Nanobody substitutions against Arp2/3 complex subunit 3

The target is actin-related protein 2/3 complex subunit 3 from Metakinetoplastina.

Target sequence: MHSRWNGYEESSLLGCGVYPLRRTSRLTPPGPAPRMDEMIEEGEEEPQDIVDEAFYFFKPHMFFRNFPIKGAGDRVILYLTMYLHECLKKIVQLKREEAHSVLLNYATMPFASPGEKDFPFNAFFPAGNEEEQEKWREYAKQLRLEANARLIEKVFLFPEKDGTGNKFWMAFAKRPFLASS

Starting nanobody, numbered sequentially along the chain: EVQLVESGGGLVRAGGSLRLSCAASLRSPSLRIIKMGWFRQDPGKEREFVAAIRWSDGSTSYPDSVKGRFTISKDNARNAVYLQMNNLKPEDTAVYYCAVTYKDYSIKQVYFYWGQGTQVTVSS

Co-folded model of the target and the binder:
Amino acid sequence: MHSRWNGYEESSLLGCGVYPLRRTSRLTPPGPAPRMDEMIEEGEEEPQDIVDEAFYFFKPHMFFRNFPIKGAGDRVILYLTMYLHECLKKIVQLKREEAHSVLLNYATMPFASPGEKDFPFNAFFPAGNEEEQEKWREYAKQLRLEANARLIEKVFLFPEKDGTGNKFWMAFAKRPFLASS
Amino acid sequence: EVQLVESGGGLVRAGGSLRLSCAASLRSPSLRIIKMGWFRQDPGKEREFVAAIRWSDGSTSYPDSVKGRFTISKDNARNAVYLQMNNLKPEDTAVYYCAVTYKDYSIKQVYFYWGQGTQVTVSS
């Protein structure tokens, strides 16, 4: 399973393709990812983006635990798969509003970039200088905040009776993902 | 799936004109263009919408900043769009990106993509 964006010429930041994003969250800041919304008129079908693709691949990737990298899109998918898994772990037993607050804090707190000691996938990502790492963090924050909004919607569309997240989504919180627990 | 190739950028004096071109290569017979357009970006700023043309009926849209000076047109046979830029001003200096929305009918999904861009520099 490989990203359709691997085949496009792209700007990249530390091996990750920089792709246009749907802006479904008002919290997503400006950054390296271009916006597409001004070209999309009311009533037109909204384009899919790399974050939508990460959701499409999330369940198969968690089941098969096989993440071959063929290009810059696959690196974004790998990162987002880890991010989504961490988000699910953080919202166990939480209702929608608290889950939103917890994920907002998680998305915006300091996090490692490729090349830094705490980055979990250094073997698959090129290292860069501090300027490249900071730009990558700007892009990753855009990705994380869009992923937050879409995850919350999916997990709480059909919640459990006690208001906690959908059991089929929350089951993935207990699955292992590479080195993360 | 789609490749965009921009051309026609360069250096021009204020008041001059340039014509940008962008050709889309569709890598699969299941792909159809929905819209093509142009955005531009100065370093340190967000990309700004410049023009779009709908493939089905040729309808166009422009922001006030370029309306009356810029004209987008298309060539269906070549899968290409053109941006005629007249009465250029120093503030039109930017990298101009071709953009496309297209549908993949094999999976019934719409996608959006930008090209690598072409530099336009307007000197005073």

All structures and outcomes here are model predictions, and none has been tested experimentally.

Step 1. With Leu31→Asp and Ile34→Phe in CDR1 and Gln109→Arg in CDR3, does predicted binding drop? Prediction: No, it climbs. Phe34 packs against target Glu41 and Glu44, where isoleucine had no steady contact. Arg109 stays against target Gln48 but loses glutamine's hydrogen bond, and position 31 has no lasting contact either way. The aromatic ring may help, but the three effects cannot be separated. This variant becomes the current lead.

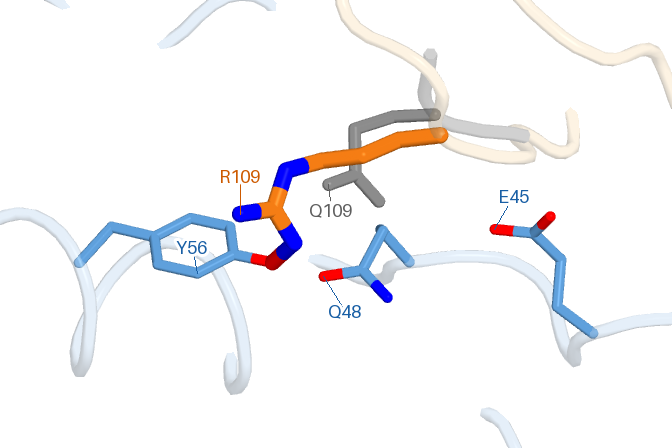
Gln109→Arg near target Glu45, Gln48 and Tyr56, with the old side chain gray, the new one orange and target residues blue. The close-ups each come from a single predicted structure, whose polar contacts are dashed; a bond that most other predictions lack is treated as absent in the text.

Step 2. Should we expect Arg32→Ile in CDR1, with Ala99→Gly and Tyr111→Asn in CDR3, to boost binding? Prediction: No, expect a steep decline. In the lead, Arg32 forms a salt bridge with target Glu44, Ala99 grazes target Met39, and Tyr111 lies against target Arg4, Trp5 and Gln48. The variant has no reliable modelled placement, and no single substitution can be blamed.

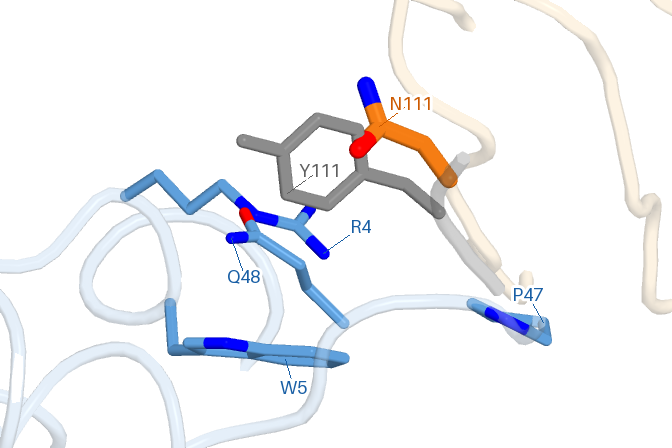
Tyr111→Asn beside target Arg4, Trp5, Pro47 and Gln48.

Step 3. Does Arg109→Val in CDR3 raise predicted binding? Prediction: It doesn't; it lowers it sharply. Valine still packs against target Gln48, but the binder's Phe34 loses its contacts with target Glu41 and Glu44. A long, positive side chain may suit this acidic neighborhood better than a short, branched one. Arg109 stays.

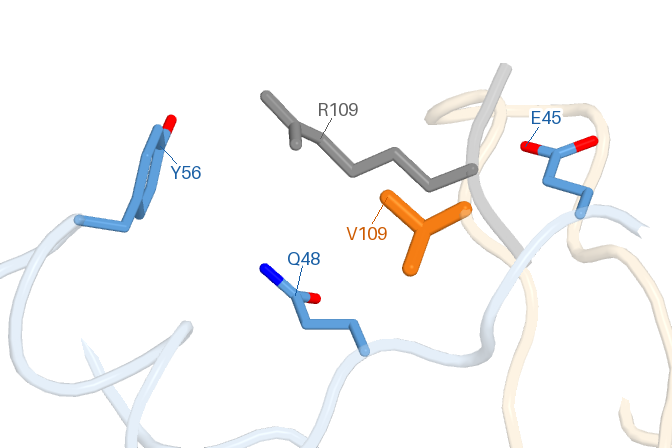
Arg109→Val near target Glu45, Gln48 and Tyr56.

Step 4. Is Lys35→Phe in CDR1 plus Thr101→Met in CDR3 enhancing, neutral or detrimental for predicted affinity? Prediction: Strongly detrimental. The lead's Lys35 hydrogen-bonds to the target backbone at Glu38 and Ile40, and Thr101 does so at Met39. Neither new side chain can donate such bonds, which may be why no convincing complex emerges.

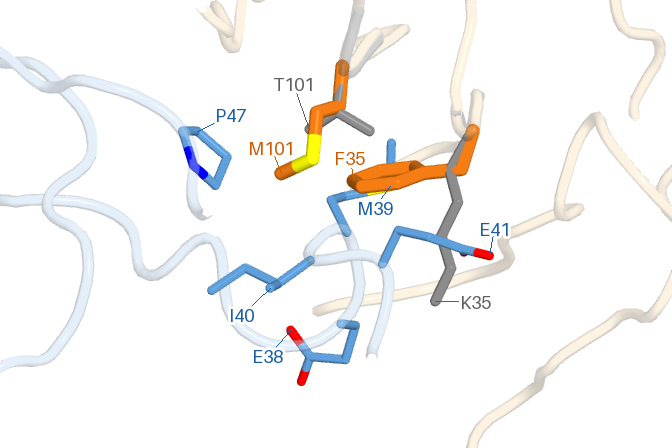
Lys35→Phe and Thr101→Met laid onto the earlier design's pose, with target Glu38, Met39, Ile40, Glu41 and Pro47.

Step 5. Which direction does predicted binding move with Gly37→Val in CDR1, Arg54→His in CDR2 and Tyr113→Ile in CDR3? Prediction: Far downward. In the lead, Gly37 brushes target Met39, Arg54 pairs with target Glu41, and Tyr113 contacts target Arg4, Trp5 and Tyr8. Crowding near that methionine or a lost charge pair could matter, but the variant's placement is too uncertain to tell.

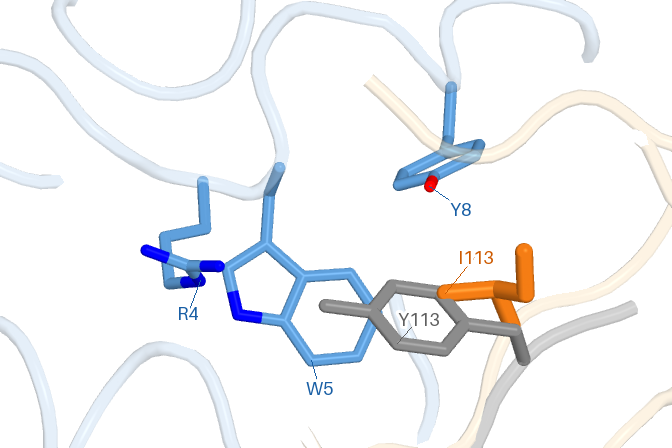
Tyr113→Ile beside target Arg4, Trp5 and Tyr8.

Step 6. How does Arg54→Glu in CDR2 compare with the current lead in predicted affinity? Prediction: It falls far short. Arg54 packs against target Glu41 and forms a salt bridge with it. Glutamate would put like charges together, so repulsion plausibly explains why the model finds no dependable binding position.

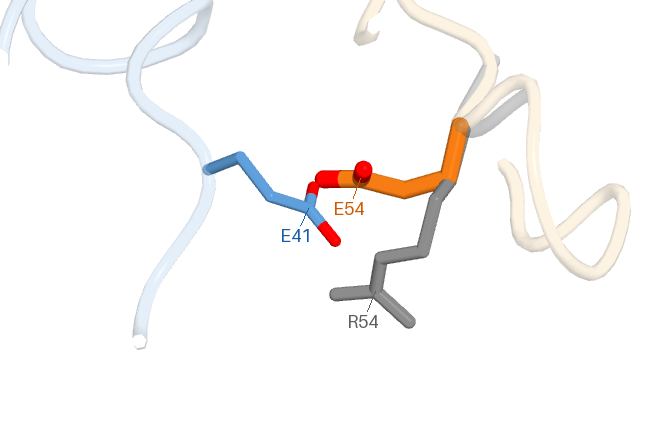
Arg54→Glu laid onto the earlier design's pose, with target Glu41.

Step 7. With Ala52→Val in CDR2 and Tyr111→Asp and Phe112→Leu in CDR3, does predicted binding drop? Prediction: Yes, it drops steeply. The lead's Ala52 lightly touches target Glu38 and Met39, while Phe112 nestles among target Pro20, Met36, Met39 and Pro47. That ring goes, along with Tyr111's packing and its hydrogen bond to target Arg4. The complex is left uncertain, as is each substitution's share.

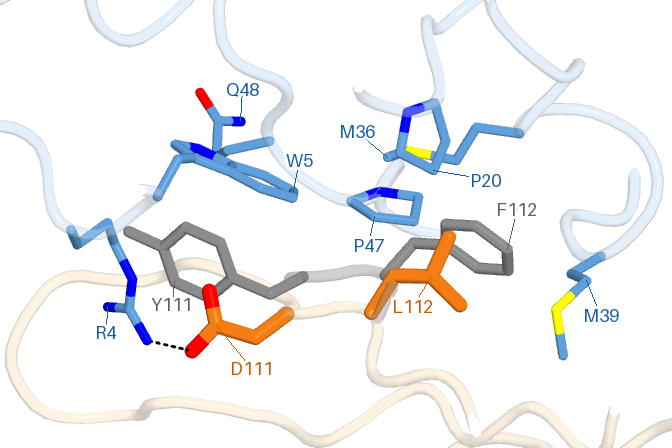
Phe112→Leu and Tyr111→Asp with target Arg4, Trp5, Pro20, Met36, Met39, Pro47 and Gln48.

Step 8. Should we expect Tyr113→Ser in CDR3 to boost binding? Prediction: Yes, a boost is likely. Serine keeps a hydrogen bond to target Arg4 while giving up the ring's packing against target Trp5 and Tyr8. The binder's framework Glu1 gains a salt bridge to that arginine and a hydrogen bond to that tyrosine, so the smaller side chain may let the two N-terminal regions fit together better. Ser113 joins the lead.

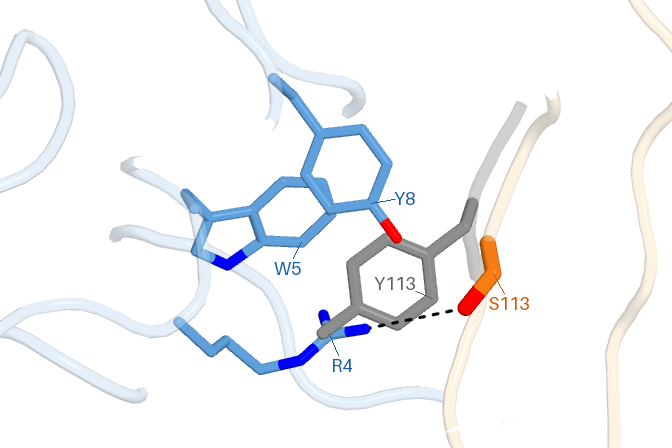
Tyr113→Ser beside target Arg4, Trp5 and Tyr8.

Step 9. Do Thr101→Pro and Arg109→Ser, both in CDR3, raise predicted binding? Prediction: They don't; they lower it greatly. The lead's Thr101 bonds to the backbone of target Met39 and packs against target Pro47, while Arg109 now only skims target Glu45, Gln48 and Tyr56. Proline cannot donate a hydrogen bond, and serine removes a positive charge. Either could explain the lack of a credible complex.

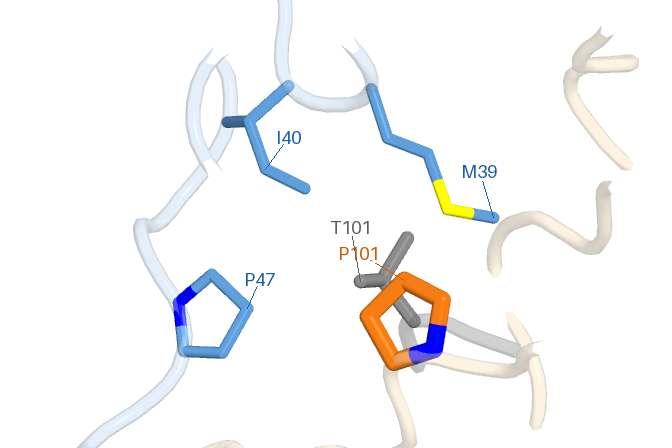
Thr101→Pro with target Met39, Ile40 and Pro47.

Step 10. Is Phe112→Leu alone, in CDR3, enhancing, neutral or detrimental for predicted affinity? Prediction: Strongly detrimental. Leucine still reaches target Pro20, Met36 and Met39, but the packing on target Pro47 and a backbone hydrogen bond to target Arg4 disappear. The binder's Glu1 also loses its polar contacts. This hydrophobic cluster seems to need the breadth of a phenyl ring, so Phe112 stays.

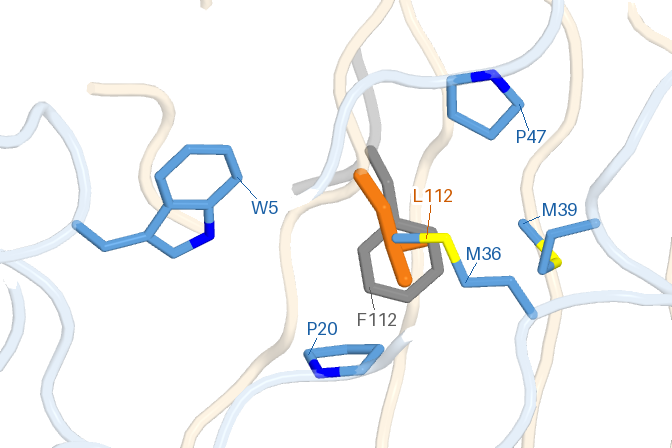
Phe112→Leu among target Trp5, Pro20, Met36, Met39 and Pro47.

Step 11. Which direction does predicted binding move with Ala99→Tyr in CDR3? Prediction: Sharply downward. Alanine only grazes target Met39, whereas tyrosine packs against target Ile40 and hydrogen-bonds to the backbone of target Glu41. However, the nanobody shifts, its Glu1 and Arg32 lose their salt bridges, and its framework Glu46 comes close to the like-charged target Glu38. The ring is probably too large for the original fit.

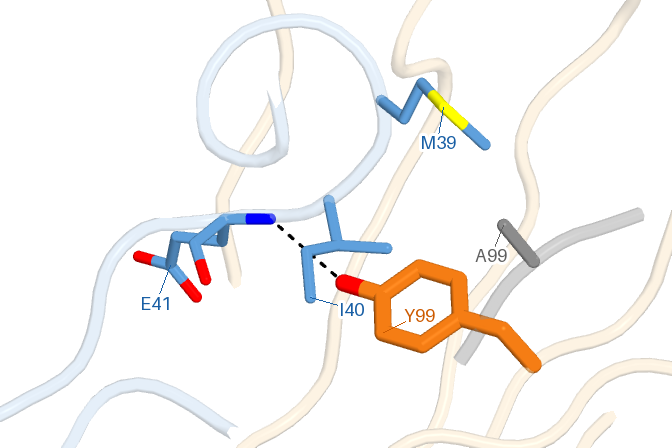
Ala99→Tyr with target Met39, Ile40 and Glu41.

Step 12. How does Thr101→Lys plus Phe112→Ile, both in CDR3, compare with the current lead in predicted affinity? Prediction: It falls well short. Both original residues pack against target Met39 and Pro47, and the variant cannot be placed reliably. Losing the ring could be enough, given step 10, so lysine's own effect is unknown.

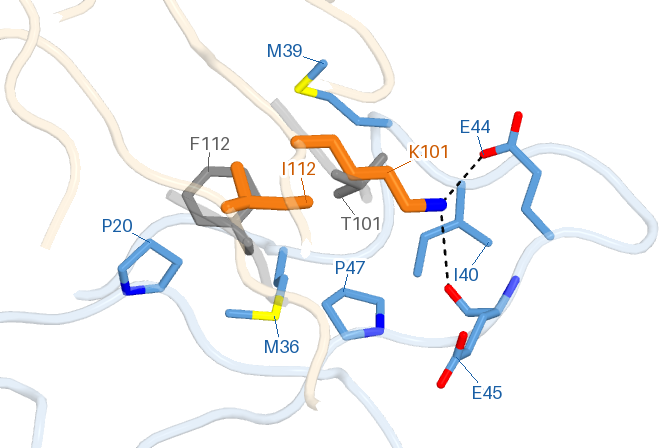
Phe112→Ile and Thr101→Lys with target Pro20, Met36, Met39, Ile40, Glu44, Glu45 and Pro47.

Step 13. With Arg32→Lys in CDR1 and Phe112→His in CDR3, does predicted binding drop? Prediction: Yes, by a wide margin. Lysine keeps the charge with which Arg32 pairs with target Glu44, while histidine brings a smaller, polar ring to the target's methionines and prolines. Histidine is the likelier cause, though the two change together and yield no trustworthy structure.

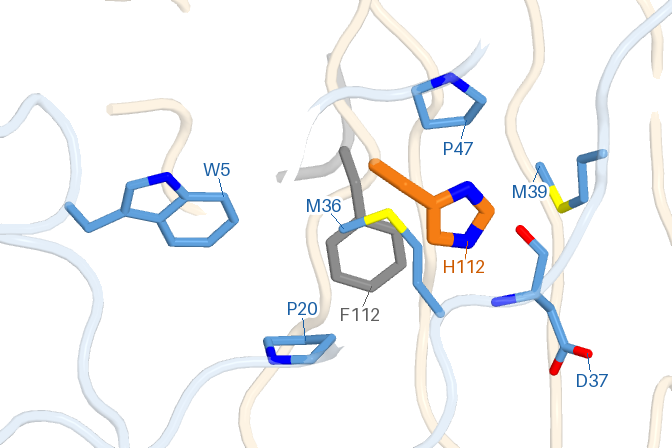
Phe112→His with target Trp5, Pro20, Met36, Asp37, Met39 and Pro47.

Step 14. Should we expect Lys35→Trp in CDR1, with Val110→Met and Tyr111→Gln in CDR3, to boost binding? Prediction: No, expect a large decline. Tryptophan replaces the amine that bonds to the target backbone at Glu38 and Ile40. The lead's Val110 lies along target Glu45 to Pro47 and pairs backbones with target Gln48, while Tyr111 rests on target Arg4. Added bulk at 35 or 110 may disrupt the fit, but no clear binding arrangement emerges to show it.

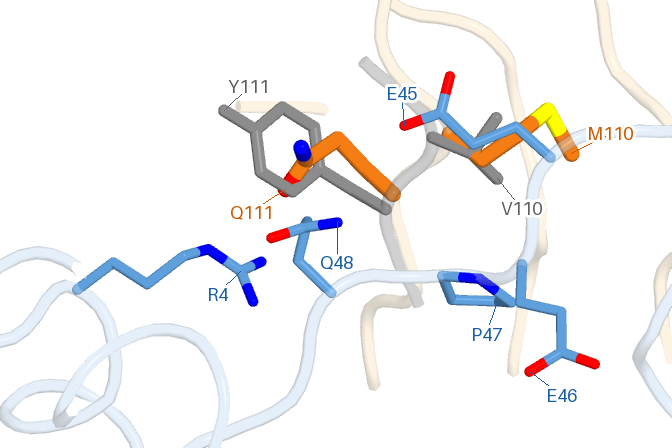
Val110→Met and Tyr111→Gln laid onto the earlier design's pose, with target Arg4, Glu45, Glu46, Pro47 and Gln48.

Step 15. Do Ser30→Asp in CDR1 and Tyr111→Thr in CDR3 raise predicted binding? Prediction: They do. Position 30 has no steady target contact before or after. Thr111 only brushes target Arg4 and Pro47, where tyrosine packed against the arginine, and the binder's Val110 gains a backbone hydrogen bond to target Glu45. Threonine's branched shape may favor an extended strand, though neither substitution is tested alone. Both enter the lead.

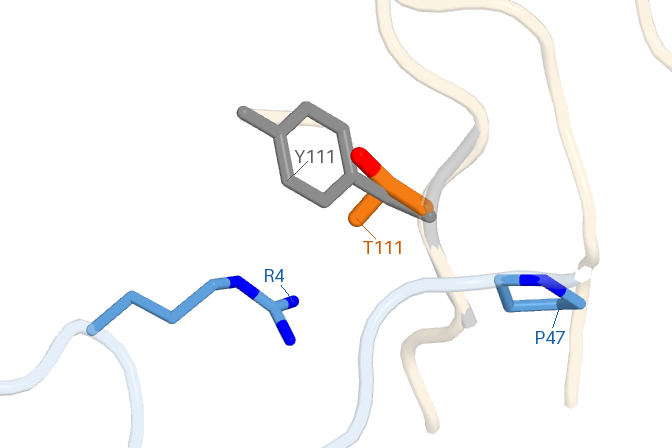
Tyr111→Thr near target Arg4 and Pro47.

Step 16. Is Ser113→Glu in CDR3 enhancing, neutral or detrimental for predicted affinity? Prediction: Detrimental. Glutamate turns serine's hydrogen bond with target Arg4 into a salt bridge and adds a hydrogen bond to target Tyr8. Meanwhile, the binder's Val110 loses its backbone bond to target Glu45. The local gains do not explain the decline, although a longer side chain may nudge the strand out of place. Ser113 stays.

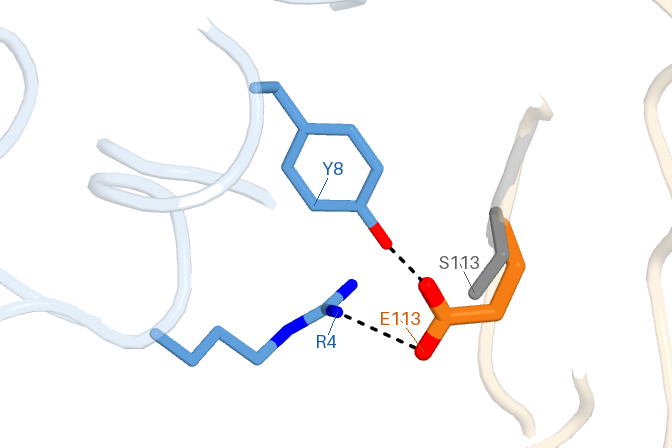
Ser113→Glu with target Arg4 and Tyr8.

Step 17. Which direction does predicted binding move with Phe34→Val in CDR1? Prediction: Steeply downward. Valine still packs against target Glu41 and Glu44, but the binder's Lys35 loses contact with target Ile40 and its Ser61 loses a hydrogen bond to target Glu38. Other contacts form, so the cause is unclear. The broader ring may support this stretch of the target better.

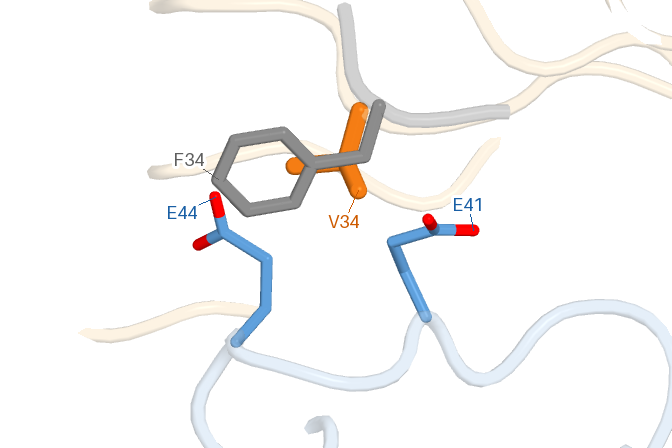
Phe34→Val with target Glu41 and Glu44.

The best design is the lead from step 15, carrying Ser30→Asp, Leu31→Asp, Ile34→Phe, Gln109→Arg, Tyr111→Thr and Tyr113→Ser. It is predicted to bind far better than the starting nanobody, with a confidently modelled interface.

Final sequence: EVQLVESGGGLVRAGGSLRLSCAASLRSPDDRIFKMGWFRQDPGKEREFVAAIRWSDGSTSYPDSVKGRFTISKDNARNAVYLQMNNLKPEDTAVYYCAVTYKDYSIKRVTFSWGQGTQVTVSS

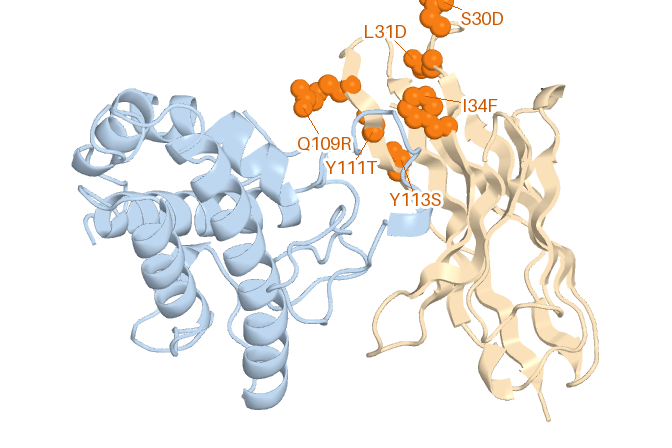
The final complex, with the target pale blue, the binder pale orange and side chains that differ from the start as orange spheres.

The predictions favor a hydrophobic center, with the binder's Phe112 among target Pro20, Met36, Met39 and Pro47, supported by framework Phe39 and Trp114. Along the target's acidic stretch, they favor positive side chains at binder positions 54 and 109 and an aromatic ring at 34. The binder's Lys35, Thr101 and Val110 hydrogen-bond to the target backbone and seem worth keeping, although they were only changed in combinations. Near target Arg4, a small hydroxyl side chain is preferred at binder position 113, and threonine is accommodated at 111.

The predictions argue against a negative charge at binder position 54, a bulky ring at 99, valine at 34 or 109, and trading away the phenyl ring at 112. They also caution against judging a substitution by its own contacts, since the binder's Tyr99 and Glu113 each make new ones while predicted binding falls.